Nanobody substitutions against a Rhodospirillales glutaredoxin

The target is a glutaredoxin from Rhodospirillales, possibly one domain of a longer protein.

Target sequence: MKVEIYTKETCMFCHKAKAWFAEHNIPYEEKDVGTTAAFSAMQERVPGAKTVPQILIDGHVIGGWDNLSAYAEPILKKLRTAYPA

Starting nanobody (VHH) sequence: QVQLQESGGGLVQAGGSLRLSCAASGRTDSITLMGWFRQAPGKEREFVAAVIWVLDNPYYADSVKGRFTISRDNAKNTVFLQMNSLKPEDTAVYYCAGGPYLTIYSRPNKYDYWGKGTQVTVSS

Predicted starting complex, target first:
């Protein structure tokens, strides 16, 4: 299972998402969108995205912090099949 | 740009079964959430069942739990609704819906893609 997070340096919700994965010992790939090219690449992959974070699990878009937190328990349960506690 | 097409509706006697299919075409890699909704005449569209691509367990409305099963075929981007022990109260137009984000699965306004619907009629 692969977790990817599009982020910016000064993004509070990006820090919340990263902290959540780190707290649960879930590895993730951080993708900085500090350049126009990087932000455009995120938008091609996540159509309609205007903000960060954008979180993907196995290439499927979860959304941002609000989406992750709303489904935190079932997402963690699924991630534990690949990353036991 | 995703197109959804339902099939499998029809007339069935109470206690019978039907299996609905929803085939997705177009940019199907942008689907994270797919669900079934239904609408009887004069009523609001109501949630029936949903699958979330990253999660193992589907979600069901309480009124169909134990009788309906949602499943998927990832190779064909198709979602199924197996409807068993059908009741006259299950009579409705059944709609397939999909969305690119993991949002509230029971809220129809949170889905971006919709099929045209298939009629299910359960006679007593």
């Amino acid at each position: 299972m692969k977790v990817e997070i599009y982020t910016k340096e000064t993004c509070m919700f990006c820090h919340k998402a990263k902290a959540w994965f780190a707290e649960h010992n879930i590895p993730y790939e951080e993708k900085d969108v500090g350049t126009t090219a990087a932000f455009s690449a995120m938008q091609e992959r996540v159509p309609g995205a205007k903000t960060v974070p954008q979180i993907l699990i196995d290439g499927h878009v979860i959304g941002g912090w609000d989406n992750l937190s709303a489904y935190a328990e079932p997402i963690l349960k699924k991630l534990r099949t690949a990353y036991p506690a | 740009q995703v197109q959804l097409q339902e099939s499998g509706g029809g007339l069935v006697q109470a206690g019978g079964s039907l299996r609905l299919s929803c085939a997705a075409s177009g940019r199907t890699d942008s689907i994270t959430l797919m669900g079934w909704f239904r609408q009887a005449p004069g009523k609001e569209r109501e949630f029936v069942a949903a699958v979330i691509w990253v999660l193992d367990n589907p979600y069901y409305a309480d009124s169909v739990k134990g009788r309906f099963t949602i499943s998927r075929d990832n190779a064909k981007n198709t979602v199924f609704l197996q409807m068993n022990s059908l009741k006259p109260e299950d009579t409705a137009v059944y709609y397939c819906a999909g969305g690119p984000y993991l949002t509230i699965y029971s809220r129809p306004n949170k889905y971006d893609y919709w099929g045209k619907g298939t009629q299910v009629t359960v006679s007593s």

The target's site spans a strand region around His60 to Gly63, the loop holding Pro47, and helical residues including Glu44, Tyr71 and Lys78. Numbering is sequential along each chain, not by an antibody scheme. Every structure and binding verdict here is computed rather than measured. Each design modifies the nanobody's running best and is compared with it.

1. Q: In the starting nanobody, CDR2 Asp56 forms a salt bridge with target Lys78, while CDR3 Tyr105 rests against target Tyr71 and hydrogen-bonds to it through the backbone. Is p.Asp56Val + p.Tyr105Gln predicted to be beneficial, detrimental or neutral? A: Strongly detrimental. The model finds no reliable binding arrangement. Losing a charge pair and an aromatic contact together may be too much for this starting interface, but neither substitution can be blamed alone. The start remains the running best.

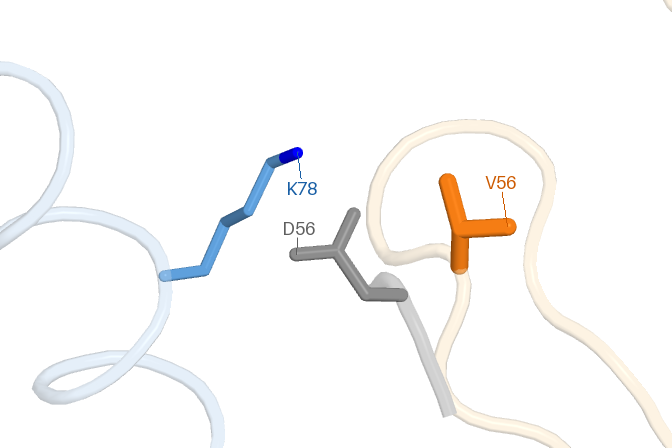
The p.Asp56Val substitution near target Lys78, overlaid on the earlier pose, with the old side chain gray, the new one orange and target residues blue. Each close-up shows one of several predicted models, with close polar atoms joined by dashes; only those that persist from model to model count as bonds in the text.

2. Q: CDR3 Tyr101 lies against target Val46, Val61 and Gly63 and hydrogen-bonds to the Pro47 backbone. What is the likely effect of p.Tyr101Thr? A: Likely a loss in binding, so it is dropped. Threonine keeps only the Val61 contact. It is probably too short to reach the Pro47 loop, and nothing here compensates.

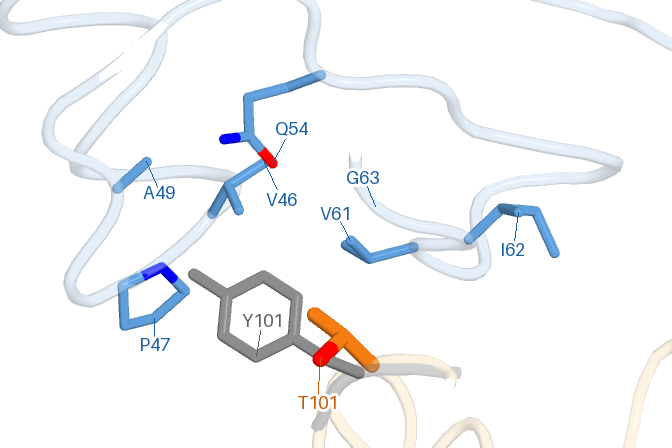
The p.Tyr101Thr substitution beside target Val46, Pro47, Val61 and Gly63.

3. Q: CDR2 Tyr59 only grazes target Tyr71 and Pro74. Is predicted binding preserved, improved or reduced following p.Tyr59Pro? A: Preserved, leaving the running best unchanged. Proline makes no lasting contact. Binder Trp53 gains packing with target Ile57 and Ile62 and a hydrogen bond to His60, while binder Val54, Leu55 and Asp56 lose packing with target Ile57, Ile75 and Lys78, respectively. These shifts may cancel.

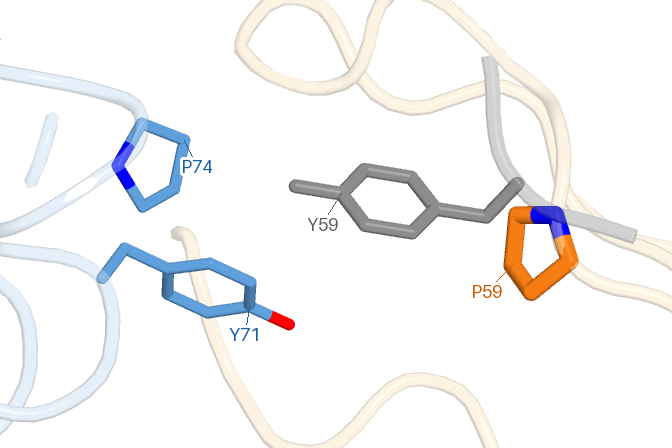
The p.Tyr59Pro substitution with target Tyr71 and Pro74.

4. Q: Next to Tyr101, with its bond to target Pro47, CDR3 Leu102 pairs backbones with target Ile62, nestles against Ile62 and Tyr71, and makes a backbone hydrogen bond to Asn67. How does predicted affinity change with p.Tyr101Phe + p.Leu102Phe? A: It falls sharply, and the pair is discarded. No dependable pose emerges. Position 101 loses its hydroxyl, and a rigid ring at 102 may disturb the backbone pairing, but their effects cannot be separated.

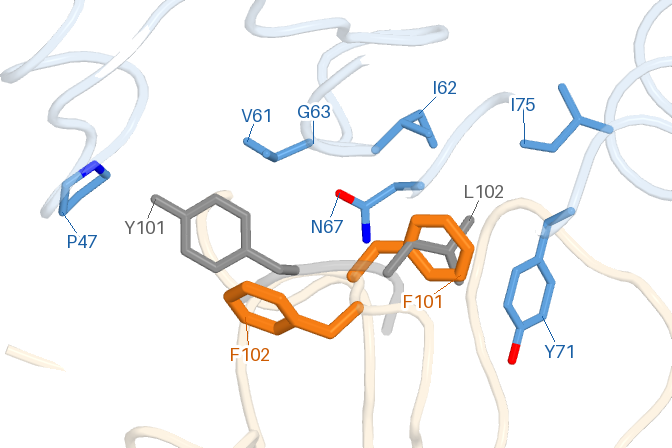
The p.Tyr101Phe + p.Leu102Phe substitutions among target Pro47, Val61, Ile62, Asn67 and Tyr71.

5. Q: Binder Tyr101 still spans target Val46, Pro47, Val61 and Gly63. Which predicted label fits p.Tyr101Arg: beneficial, detrimental or neutral? A: Neutral, so tyrosine stays. Arginine gives up the packing but keeps a hydrogen bond to the Pro47 backbone. Set beside threonine, this suggests that reaching the loop matters more than the ring in the starting nanobody.

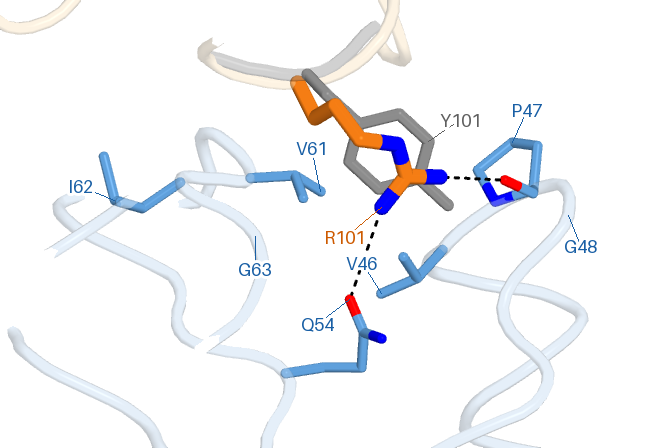
The p.Tyr101Arg substitution near target Val46, Pro47, Val61 and Gly63.

6. Q: CDR1 Thr32 hydrogen-bonds to the backbone of target Val61. What is p.Thr32Ser likely to do? A: Likely a gain in binding, and this becomes the running best. Serine makes the same bond, so the contacts do not explain the gain. Shedding a methyl group may let the hydroxyl settle more easily against the strand.

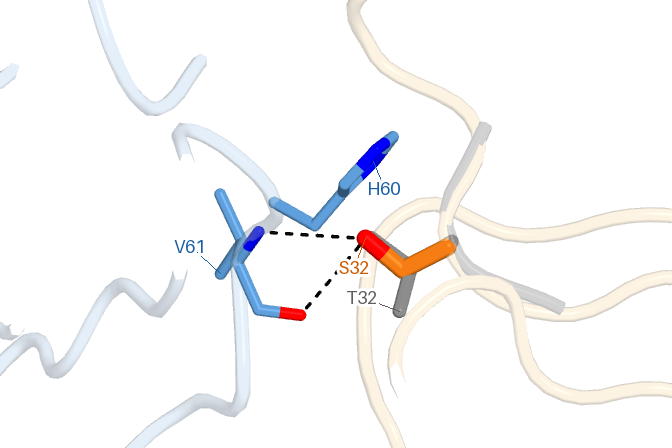
The p.Thr32Ser substitution beside target His60 and Val61.

7. Q: In CDR2, Trp53 leans on target His60 and Val54 on target Ile57, while CDR3 Gly99 has no regular contact. Does p.Trp53Phe + p.Val54Phe + p.Gly99Val preserve, improve or reduce predicted binding? A: It improves it, and all three are carried forward. Phe54 reaches target Met1, Ile57, His60, Ile62 and Lys78, with a backbone hydrogen bond to Lys78. Phe53 only brushes His60, and Val99 stays off the target. Binder Ser30 gains packing with target Pro47, while Asp56 loses it with Lys78. A ring filling this largely hydrophobic patch is a plausible cause, though Phe54 is never tested alone.

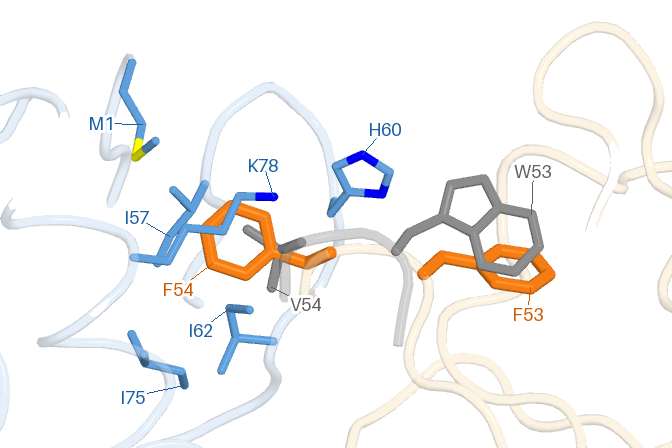
The p.Trp53Phe + p.Val54Phe substitutions with target Met1, Ile57, His60, Ile62, Ile75 and Lys78.

8. Q: CDR2 Asn57 skims target Pro74. In CDR3, Thr103 bonds through its backbone to target Tyr71, which Ile104 just brushes. What happens to predicted affinity with p.Asn57Glu + p.Thr103Ile + p.Ile104Lys? A: It rises, giving a new running best. The contacts are essentially unchanged and offer no explanation. Loop shape or surface charge might contribute, but no single substitution can take credit.

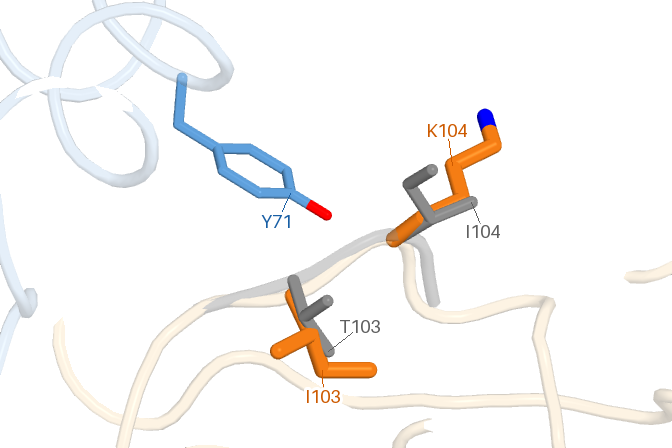
The p.Thr103Ile + p.Ile104Lys substitutions beside target Tyr71.

9. Q: CDR3 Pro100 grazes target Val61, and Tyr101 by now only skims target Val61, Ile62, Gly63 and Asn67. Is p.Pro100Val + p.Tyr101Gly predicted to be beneficial, detrimental or neutral? A: Beneficial, and both are kept. Val100 sits firmly against Val61, while Gly101 lightly touches the strand. Binder Arg27 gains a salt bridge with target Glu44, and Leu55 loses packing with Lys78. Tyrosine had already lost its Pro47 bond, so removing it probably costs little, and the pair may let the loop fit the strand better.

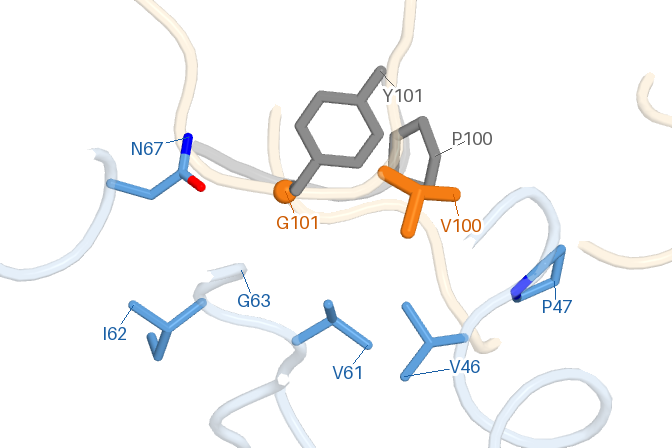
The p.Pro100Val + p.Tyr101Gly substitutions along target Val61, Ile62, Gly63 and Asn67.

10. Q: Neither CDR1 Leu33 nor CDR3 Ser106 contacts the target consistently. What is the likely effect of p.Leu33Met + p.Ser106Pro? A: Likely no real change in binding, and neither is kept. Met33 just reaches target Tyr71 and Pro106 stays clear, presumably adding too little surface to matter.

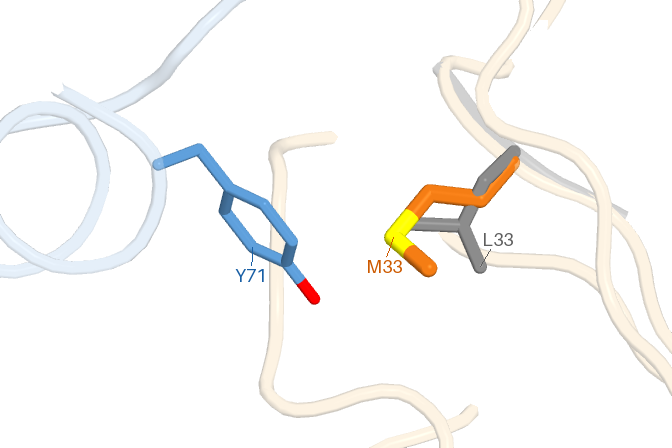
The p.Leu33Met substitution with target Tyr71.

11. Q: CDR2 Asp56 now has no lasting target contact. Is predicted binding preserved, improved or reduced by p.Asp56Glu? A: Preserved, so aspartate stays. The longer glutamate restores a salt bridge with target Lys78. If that pair is exposed, competition from water and the cost of ordering flexible side chains could offset its attraction.

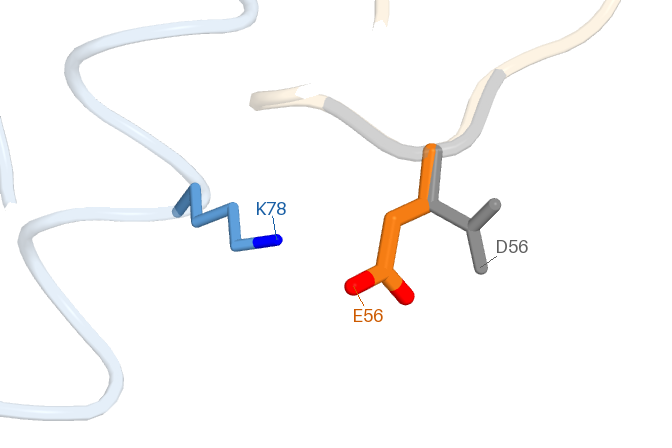
The p.Asp56Glu substitution near target Lys78.

12. Q: Binder Leu33 is off the interface, Val100 presses on target Val61, and Tyr105 rests on target Tyr71. How does predicted affinity respond to p.Leu33Met + p.Val100Ser + p.Tyr105Pro? A: It holds steady, and the running best stands. Met33 makes no regular contact, Ser100 only brushes target Val46 and Val61, and Pro105 grazes Tyr71. The packing at 100 and 105 therefore seems dispensable here, which cautions against crediting Val100 alone for design 9.

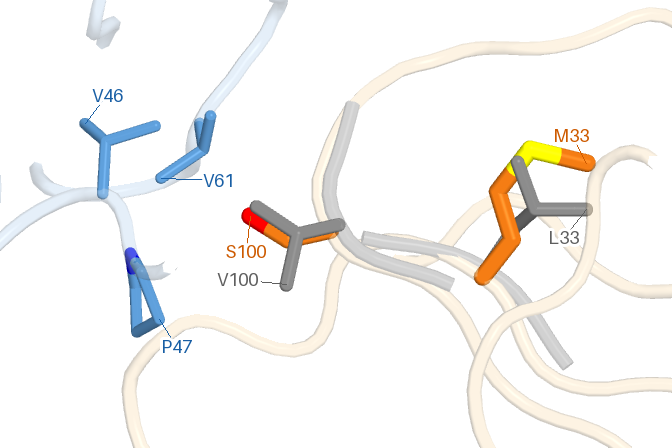
The p.Leu33Met + p.Val100Ser substitutions with target Val46, Pro47 and Val61.

13. Q: CDR1 Met34 and CDR2 Asp56 lack consistent contacts, while Tyr105 lies against target Tyr71. Which predicted label suits p.Met34Thr + p.Asp56Glu + p.Tyr105Pro: beneficial, detrimental or neutral? A: Neutral, and none is adopted. Thr34 stays off the target, Glu56 pairs with target Lys78, and Pro105 skims Tyr71. As in design 11, the added salt bridge brings no evident advantage.

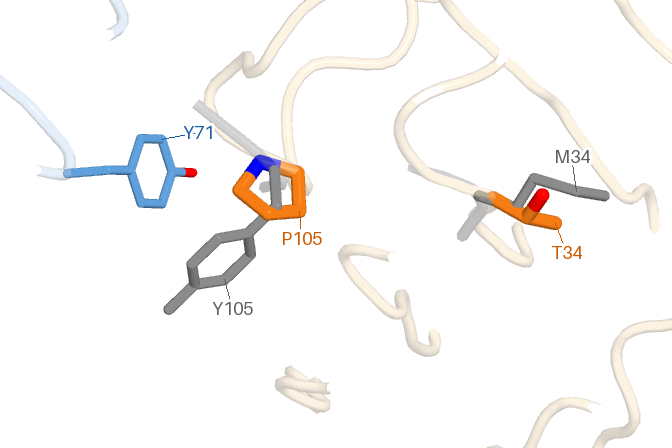
The p.Met34Thr + p.Tyr105Pro substitutions with target Tyr71.

14. Q: Binder Tyr105 still sets its ring against target Tyr71. What is the likely effect of p.Tyr105Pro alone? A: Likely no real change in binding, so tyrosine remains. Proline makes only slight contact. The ring appears optional at this stage, perhaps because binder Ile52, Leu102 and Ile103 also engage Tyr71.

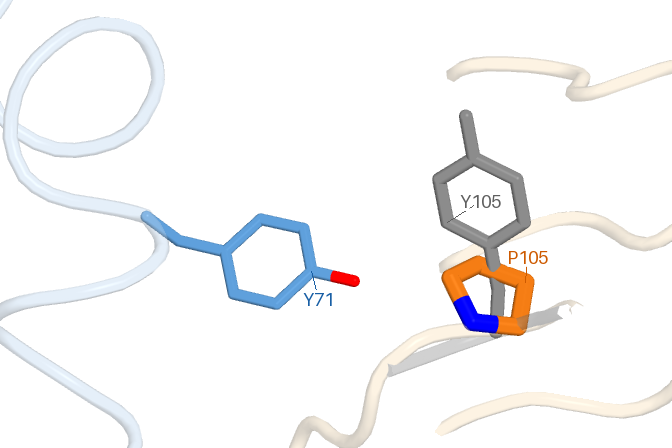
The p.Tyr105Pro substitution beside target Tyr71.

15. Q: Binder Phe53 brushes target His60, Ile103 makes a backbone hydrogen bond to target Tyr71, and Lys104 grazes Tyr71. Does p.Phe53His + p.Ile103Gln + p.Lys104Phe preserve, improve or reduce predicted binding? A: It reduces it, and the set is dropped. All three keep the same contacts, leaving the loss unexplained. Together with design 8, this hints that side chains here influence loop conformation, though none is tested separately.

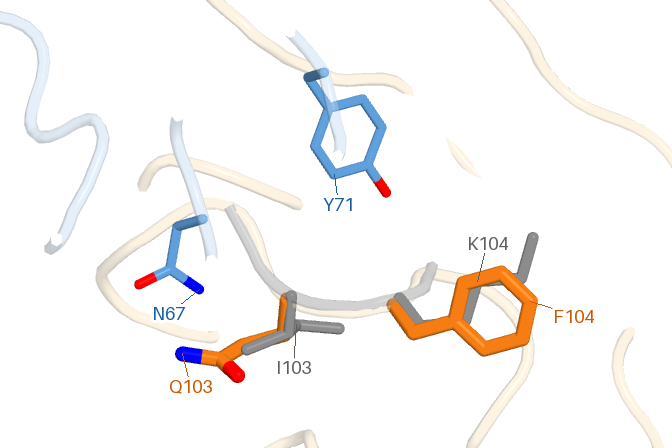
The p.Ile103Gln + p.Lys104Phe substitutions near target Asn67 and Tyr71.

16. Q: CDR1 Arg27 forms a salt bridge and a hydrogen bond with target Glu44. Binder Phe54 fills the patch around target Ile57, Ile62, Ile75 and Lys78, and Leu55 covers target Pro74 and Ile75. How does predicted affinity change with p.Arg27His + p.Phe54Trp + p.Leu55Ala? A: It falls steeply, so the running best stands. His27 loses Glu44, and Ala55 only skims Pro74 and Lys78. Trp54 adds target Leu79 and a hydrogen bond to Asp58, but loses Ile62 and the backbone bond to Lys78. Binder Glu57 and Tyr59 gain packing with target Pro74 and Tyr71, respectively. Weakening several anchors at once probably outweighs these additions, though each one's share is unknown.

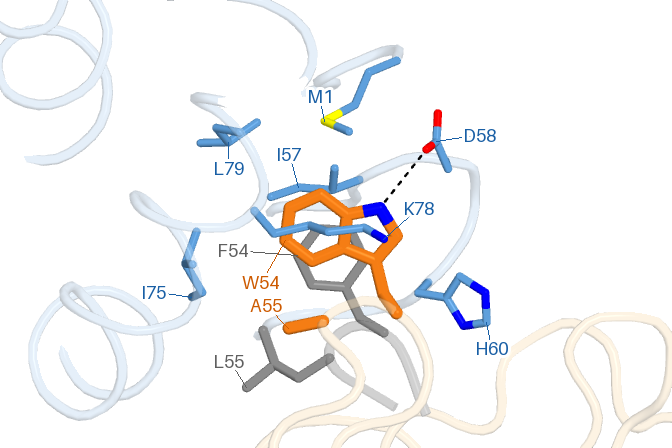
The p.Phe54Trp + p.Leu55Ala substitutions among target Met1, Ile57, Asp58, His60, Ile75, Lys78 and Leu79.

17. Q: CDR3 Ser106 makes no lasting target contact. Is p.Ser106Pro predicted to be beneficial, detrimental or neutral? A: Neutral, and serine stays. Proline also sits away from the target, and the loop apparently tolerates its stiffer backbone.

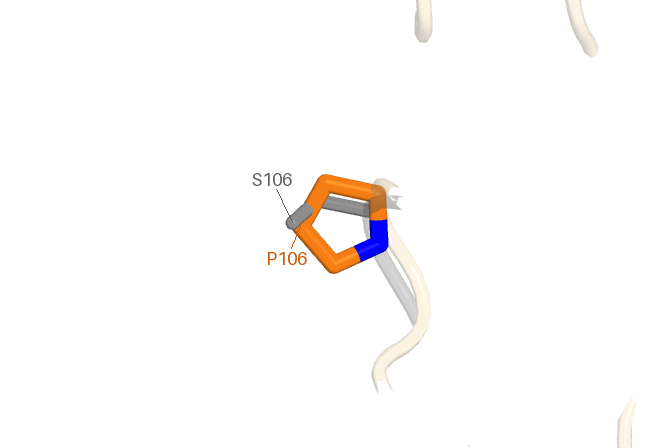
The p.Ser106Pro substitution, with no target residue near enough to draw.

The overall best is design 9, which has a confidently modelled interface and far better predicted binding than the start. It carries p.Thr32Ser + p.Trp53Phe + p.Val54Phe + p.Asn57Glu + p.Gly99Val + p.Pro100Val + p.Tyr101Gly + p.Thr103Ile + p.Ile104Lys.

Final sequence: QVQLQESGGGLVQAGGSLRLSCAASGRTDSISLMGWFRQAPGKEREFVAAVIFFLDEPYYADSVKGRFTISRDNAKNTVFLQMNSLKPEDTAVYYCAGVVGLIKYSRPNKYDYWGKGTQVTVSS

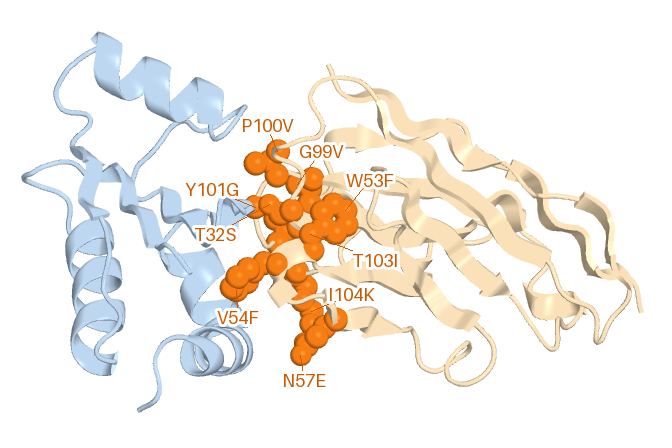
The whole final complex, with the target pale blue, the binder pale orange and side chains that differ from the start as orange spheres.

Against this target, the predictions favor hydrophobic packing supported by backbone hydrogen bonds. In CDR2, they favor phenylalanine at 54 for the patch around target Ile57, Ile62 and Ile75, leucine at 55 over Pro74 and Ile75, and Ile52 against Tyr71. In CDR3, Leu102 pairs with the target strand at Ile62, while the Ile103 backbone bonds to Tyr71. Glycine at 101 suits the final loop, with Val100 against target Val61. In CDR1, a small hydroxyl at 32 meets the Val61 backbone, Ser30 engages target Arg45 and Pro47, and a long positive side chain at 27 reaches Glu44.

Positions 33, 34, 100, 105 and 106 tolerate the replacements tried in the final background, and restoring a salt bridge from 56 brings no predicted gain. The predictions argue against changing 27, 54 and 55 together, against the histidine, glutamine and phenylalanine combination at 53, 103 and 104, and, in the starting nanobody, against threonine alone at 101, paired phenylalanines at 101 and 102, or stripping the contacts of 56 and 105 at once.